The target, a DsrE/DsrF-like family protein from Hyphomicrobiales: MRLRAAVLASLAIAGLWSPGANAAPGDKQFVGIENHDPRSFQRALRAGADFVRGGRGRQFQIILSGRGAILVIPGTSTVQRDMQTLRAPGLKVVACRETMDALSRANRRRVPVIPGATVEKCEGLRNRLTVGGWQYAPGL

The starting design, an 83-residue minibinder: MEEFEGLSPGELSEEQREKLLYKMFSAFMDYIYDMAMRAKKGDSSSPSFDIPEFEELFRKYGFDVERFRYAFSLYKDIIKMER

Here is the predicted structure of the unmutated complex.
């Protein structure tokens, strides 16, 4: 019930800030990848690069969790060349800290990520992105 | 893999070798994942992660077998965490 008033206020505010609409709805997108398949990552990376290049202020985030982490670990990565080739401002590749911490514990040493990837907390991340105006990438 | 048929390991360029290496890693990870999923469903007679065929193939093309074993070890750890 109280959520109805908050939603209506948000819509009204969004309509008034034309110059501040650099990050308009749909200008920030993300996708989660939970498998090792380099083809799924390559498709997401290419789509993300196209997306951020298609409009000023666009941002695209690829979130690697679970088995997806293998894609960005040195020595096991099958996508280092793709990340270098498709690098673009606003395109970000994130490995989940929870996954990397668990791997580091299992291996009794720090397991790093390749250059171009960052390690961030993934717990609650989808909710934080949604509240921040991020949309799950359509068609992915 | 078809584009490399008929070539000996010594006939591959450095770029062709890298491309072949990544294709072999991808095929191996697909195989191991498929076997692990079959084992979870009870469809497999043995959830074996023994990879002598892939090690022999890596050795044939002069790739670093220890890099392959490292990848296998990390991938096994990731699969275990999904239980």
């Amino acid at each position: 019930m109280r959520l109805r008033a908050a939603v209506l206020a948000s819509l009204a505010i969004a309509g008034l800030w034309s110059p501040g609409a650099n990050a308009a709805p749909g200008d920030k997108q993300f996708v989660g990848i939970e498998n090792h398949d380099p083809r799924s990552f390559q498709r997401a990376l290419r789509a993300g690069a196209d997306f951020v290049r298609g409009g000023r202020g666009r941002q695209f985030q690829i979130i690697l969790s679970g088995r997806g982490a293998i894609l960005v670990i040195p020595g096991t990565s099958t996508v280092q060349r793709d990340m270098q080739t498709l690098r673009a401002p606003g395109l970000k590749v994130v490995a989940c800290r929870e996954t990397m911490d668990a791997l580091s514990r299992a291996n009794r040493r720090r397991v790093p990520v390749i250059p171009g990837a960052t390690v961030e907390k993934c717990e609650g991340l989808r909710n934080r992105l949604t509240v921040g105006g991020w949309q799950y990438a359509p068609g992915l | 893999m078809e584009e490399f048929e008929g070539l000996s390991p010594g006939e591959l360029s450095e770029e062709q070798r890298e491309k072949l290496l990544y294709k072999m890693f991808s095929a191996f990870m697909d195989y191991i994942y498929d076997m692990a999923m079959r084992a979870k469903k009870g469809d497999s007679s043995s959830p074996s992660f023994d990879i002598p065929e892939f090690e022999e193939l890596f050795r044939k093309y002069g790739f670093d077998v220890e890099r392959f074993r490292y990848a296998f070890s990390l991938y096994k750890d990731i699969i275990k965490m999904e239980r």

The site combined a hydrophobic patch (target I70, I73, A102 and L103) with loop residues H36, G75, T76 and T78, bordered by target R67, R81 and N107. The binder met it with its first and third helices. Both chains had an arginine at position 67: the binder's hydrogen-bonded to the backbone of target G75, while the target's lay among binder Y33, Y75, I78 and E82. Mutations were always made in the binder, on the running best. Nothing here was measured, and every structure and outcome is a prediction.

The first mutant, R67V with L74V, was disfavored by the calculation. Binder R67 had reached target G75, and L74 had rested on target I70 and I73. Valine is shorter than either and has no side-chain hydrogen-bond donor. The complex could not be modelled reliably, so the new contacts were unknown.

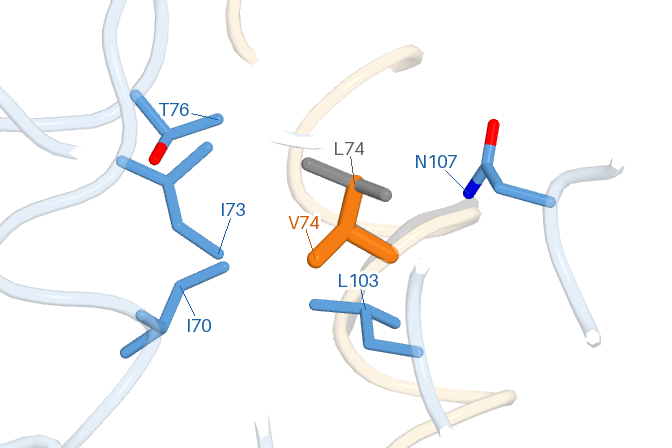
L74V near target I70, I73 and L103, with the old side chain gray, the new one orange and target residues blue. In every panel, a dashed line is a polar contact in that particular model; the description keeps to bonds found in a majority of the models.

With S26N and M29F, predicted affinity increased greatly. Binder S26 had only grazed target H36 and P38, whereas asparagine settled against P38. F29 kept the methionine's partners, target H36 and I70, and its rigid ring may have filled that space better. Either mutation could have driven the gain, and both were carried forward.

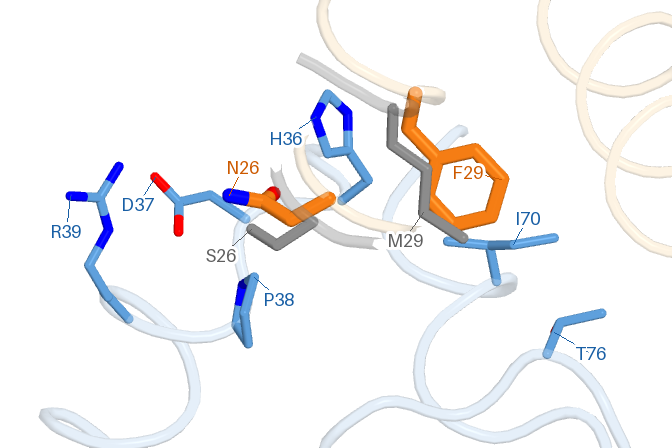
M29F and S26N with target H36, P38 and I70.

The predicted effect of A71V with E82S was negative. Binder V71 still touched target T76, but serine gave up the salt bridge and backbone hydrogen bond that E82 had made with target R67. Binder F25 and Y70 also lost contacts, while Y22 and L74 gained some. Removing an acid from beside the arginine was a plausible cost.

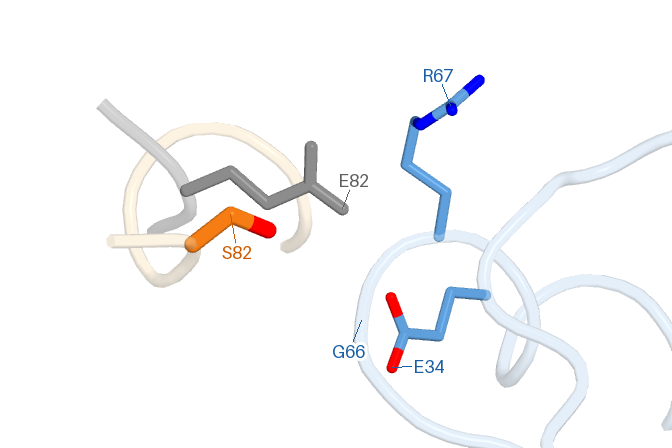
E82S beside target G66 and R67.

F25A with I79R was computed to be strongly unfavorable, and no dependable binding mode emerged. Binder F25 had covered target T78, which a methyl group could hardly do. I79 had just brushed target R67, so an arginine there may have brought like charges together.

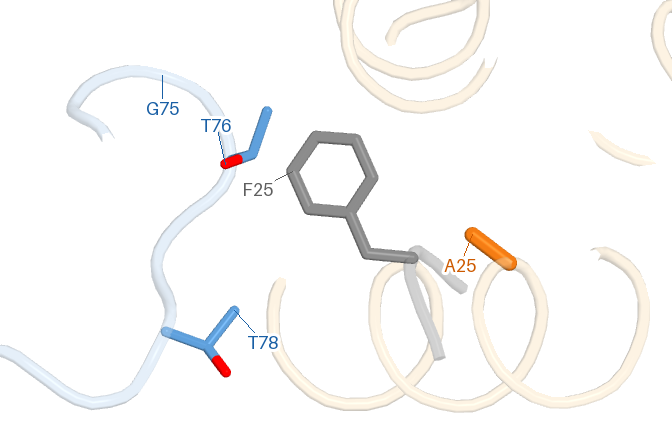
F25A near target G75, T76 and T78.

Predicted affinity fell sharply with R67M and I79A. Methionine kept much of the length of binder R67 but could not donate its hydrogen bond to target G75, and alanine trimmed a side chain at the margin of target R67. The placement of the binder became too uncertain to separate these effects.

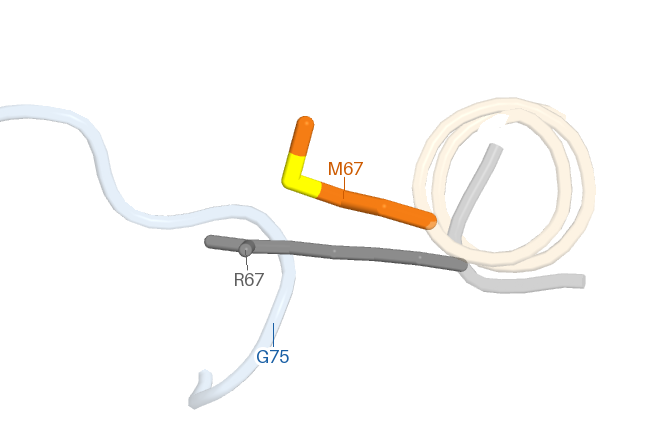
R67M beside target G75.

The calculation heavily disfavored E18A with L74E and gave no trustworthy complex. Alanine removed the acid that had paired with target R81. Glutamate put a charge where binder L74 had touched target I73, probably a costly place to shed water.

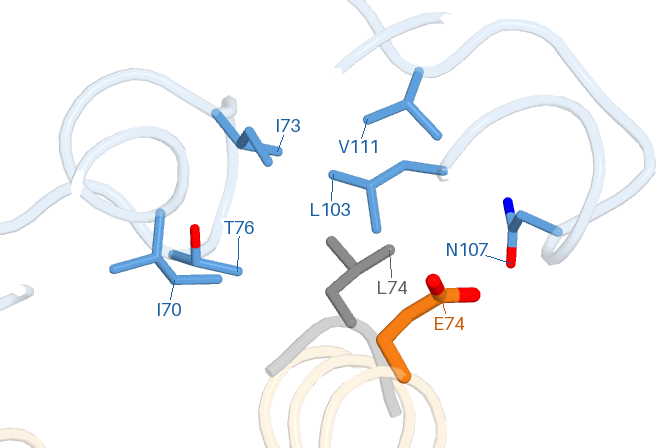
L74E near target I70, I73 and V111, with the mutant laid onto the earlier design's pose.

Y75I with I78W also had a large negative predicted effect, leaving the binding geometry unresolved. Binder Y75 had hydrogen-bonded to target H36 and lain against target R67 and I70, and isoleucine offered neither ring nor hydroxyl. I78 had nestled among target G66, R67, I70 and L103, where tryptophan may have been too large.

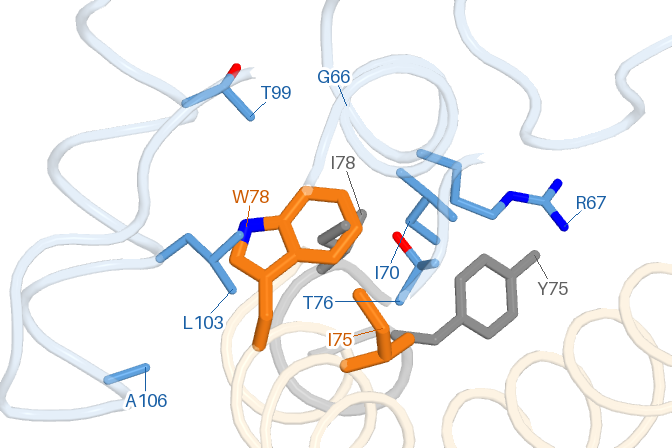
I78W and Y75I with target G66, R67, I70 and L103.

For Y33E with Y70F, predicted affinity decreased greatly. Binder Y33 had simply leaned on target R67, and glutamate added a salt bridge to it and a hydrogen bond to target H36. F70 kept target T76 and reached I73. Elsewhere, binder F25 lost target T78 and N26 lost P38, while Y22 and L74 gained contacts. These shifts did not readily explain so large a drop.

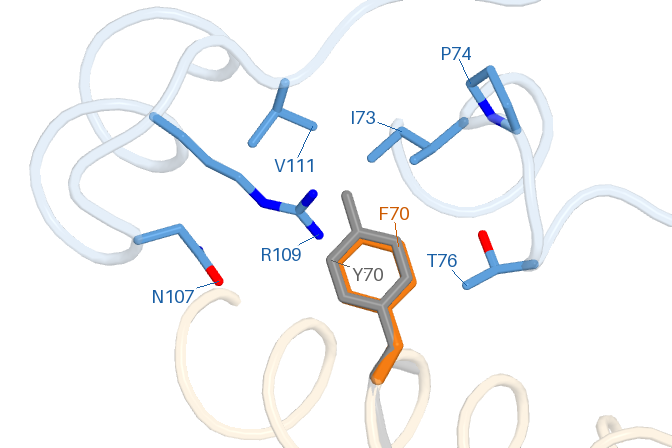
Y70F near target I73, P74 and T76.

F68L with Y70T was favored by the calculation. Position 68 had no lasting target contact before or after, and threonine gave up the contact of binder Y70 with target T76. The gains came nearby: binder L74 reached target V111, D77 hydrogen-bonded to target N107, and I79 closed on target R67. Smaller side chains perhaps let the third helix seat better. Both mutations joined the running best.

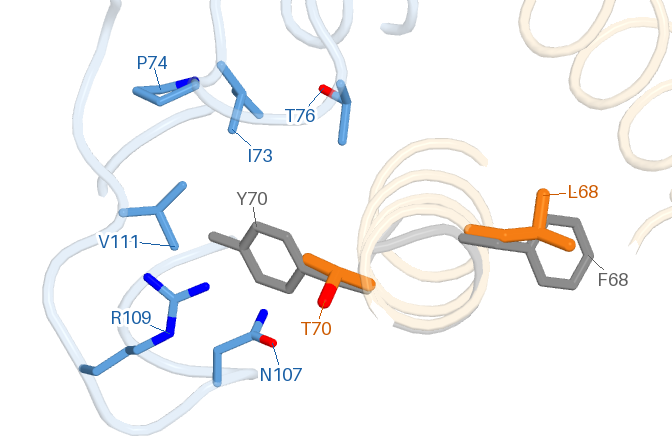
Y70T and F68L, with target I73, T76, N107 and V111.

R67L with I78W was computed to be highly unfavorable, with no reliable model of the complex. Leucine could not make the hydrogen bond to target G75, and tryptophan again brought bulk to the space by target I70 and L103. Crowding would fit both I78W mutants, though each carried another suspect mutation.

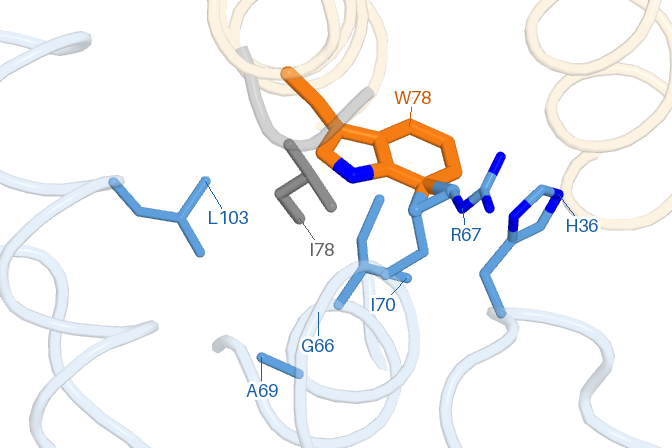
I78W among target G66, R67, I70 and L103.

Predicted affinity decreased with F25W and A71G. Binder F25 had spanned target T76 and T78, but tryptophan held only T76. Glycine removed the methyl that A71 had set against T76 and may have loosened the helix. Binder I79 also slipped away from target R67.

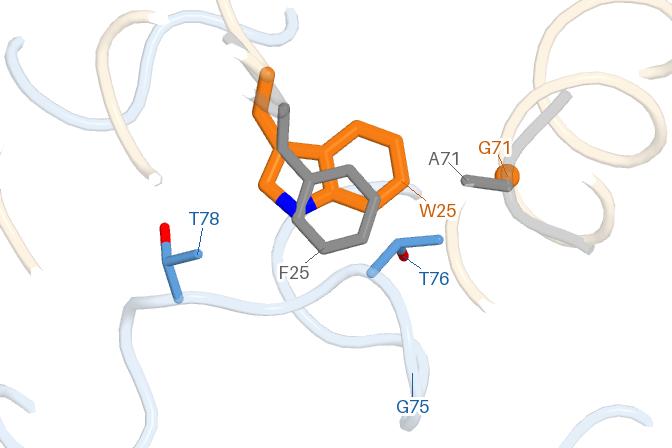
F25W and A71G near target G75, T76 and T78.

The predicted effect of L74M with I79V was negative. Binder M74 retained target I73 and V111 and added N107, V79 still met target R67, and binder Y22 gained target P38. The contacts did not explain the decline, although methionine's flexibility or valine's weaker helix propensity might have contributed.

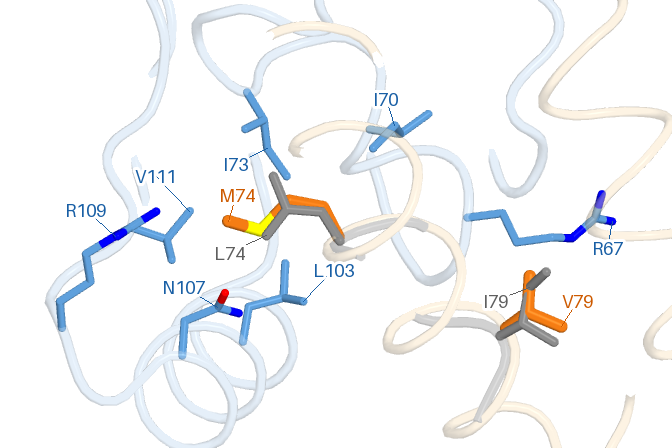
L74M and I79V with target R67, I73, N107 and V111.

L74S with Y75L was strongly disfavored by the calculation, which found no convincing way to seat the binder. Serine withdrew the hydrophobic cover from target I73 and V111, and leucine replaced the ring and hydroxyl that had served target H36, R67 and I70. Every mutant that replaced L74 had fared worse, suggesting a preference for leucine's shape, though none changed it alone.

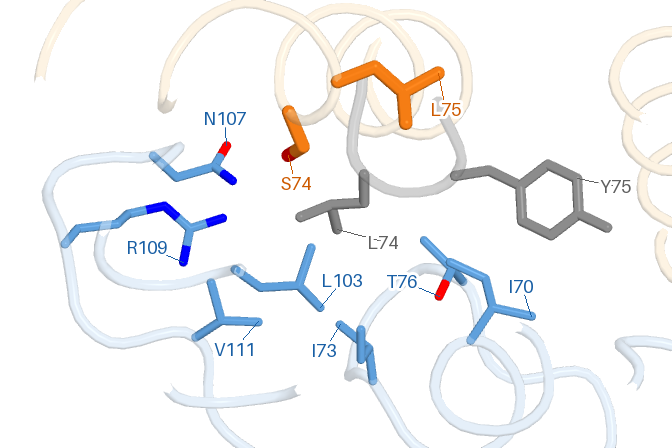
L74S and Y75L, laid onto the earlier design's pose, with target I70, I73 and V111.

With D30T and Y33D, the predicted effect was positive. Binder T30 kept the aspartate's hydrogen bond to target H36 and added one involving the backbone, although binder Y75 lost its own bond to H36. D33 stayed against target R67 and formed a salt bridge. Glutamate had made that bridge too, in a much poorer mutant, so charge alone was not a sufficient explanation. The shorter side chain or the accompanying mutations may have made the difference. Both mutations were carried forward.

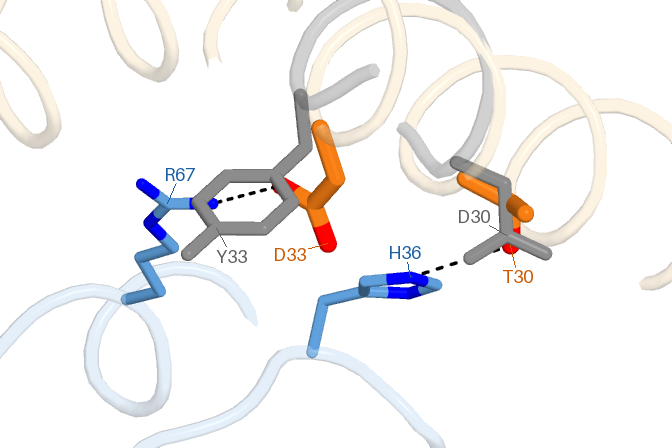
Y33D and D30T beside target H36 and R67.

Y22A with K23D left predicted affinity about the same, and the running best stood. Binder A22 still touched target T78, suggesting that the tyrosine ring was dispensable, and position 23 had no persistent target contact in either form. Binder R67 no longer lay as closely against target G75.

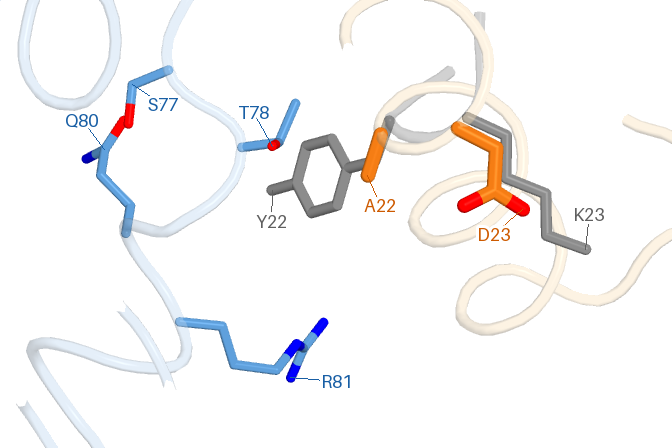
Y22A and K23D near target S77, T78, Q80 and R81.

G10D with I78L was computed to be roughly neutral and was not kept. Binder position 10, in a loop, made no consistent target contact. Leucine preserved the isoleucine's contacts with target R67, I70 and L103 and exchanged G66 for A69, so the pocket appeared to accept another aliphatic side chain of the same size.

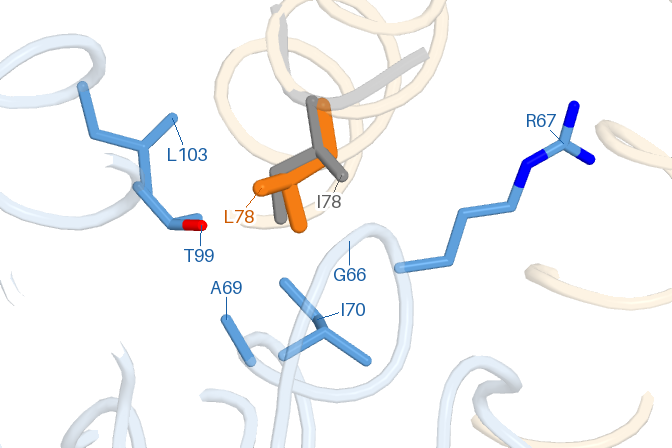
I78L among target G66, R67, A69, I70 and L103.

The calculation was largely indifferent to R67Y with I78L, and the running best was unchanged. Binder L78 behaved as before, while Y67 lost the hold on target G75 and found no stable replacement. That hydrogen bond was therefore not essential in this background. The earlier losses with valine, methionine and leucine may have reflected their partner mutations, or a dislike of aliphatic residues at this position.

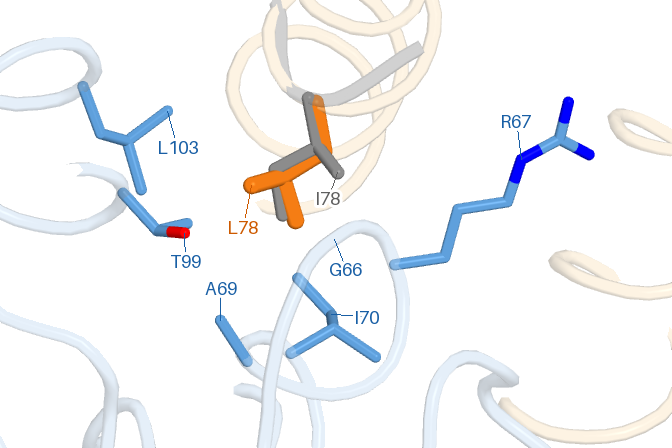
I78L with target R67, A69, I70 and L103.

L21Q with K40R had no appreciable predicted effect and was not adopted. Neither binder position engaged the target steadily, before or after. Binder R67 lost its hydrogen bond to target G75, again without an evident penalty.

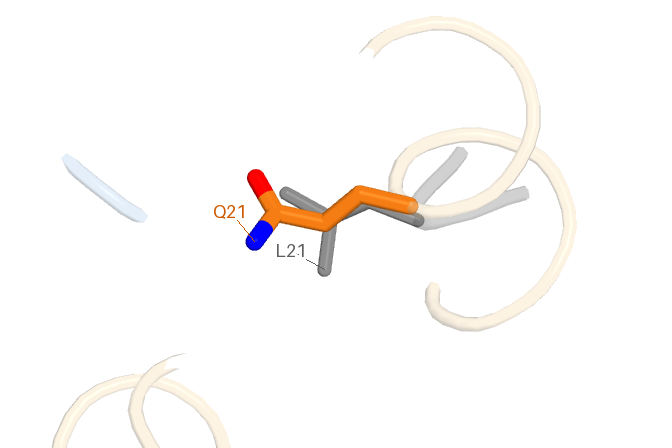
L21Q, with no target residue close enough to be drawn.

The best design overall carried S26N, M29F, D30T, Y33D, F68L and Y70T. The calculation strongly favored it over the start and modelled its interface with confidence.

Its sequence: MEEFEGLSPGELSEEQREKLLYKMFNAFFTYIDDMAMRAKKGDSSSPSFDIPEFEELFRKYGFDVERLRTAFSLYKDIIKMER

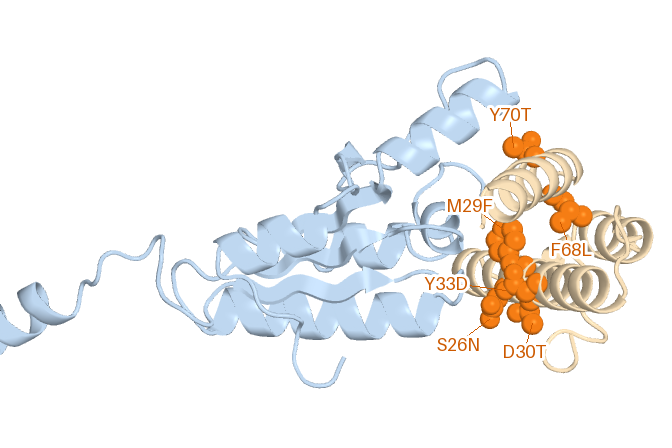
The whole final complex, with the target pale blue, the binder pale orange and the side chains that differ from the start as orange spheres.

Bearing in mind that mutations were only tested in pairs, the predictions favored a binder that covered the target's hydrophobic patch with well-fitted side chains: leucine at 74 against target I73 and V111, and isoleucine or leucine at 78 against target I70 and L103, with M81 alongside. Around target H36 and I70 they favored aromatic F29 and Y75, with the small polar N26 and T30 hydrogen-bonding to the histidine. Target R67 was best met by binder D33 and E82, with I79 beside it, and target T76 by F25 and A71. Binder E18 and D77 supplied polar contacts to target R81 and N107, while arginine or tyrosine served at binder position 67. The mutants to avoid were those that made position 74 small or charged, put tryptophan at 78, removed the ring at 75, changed the size of F25 or A71, took the acid from 82, or placed a positive charge near target R67.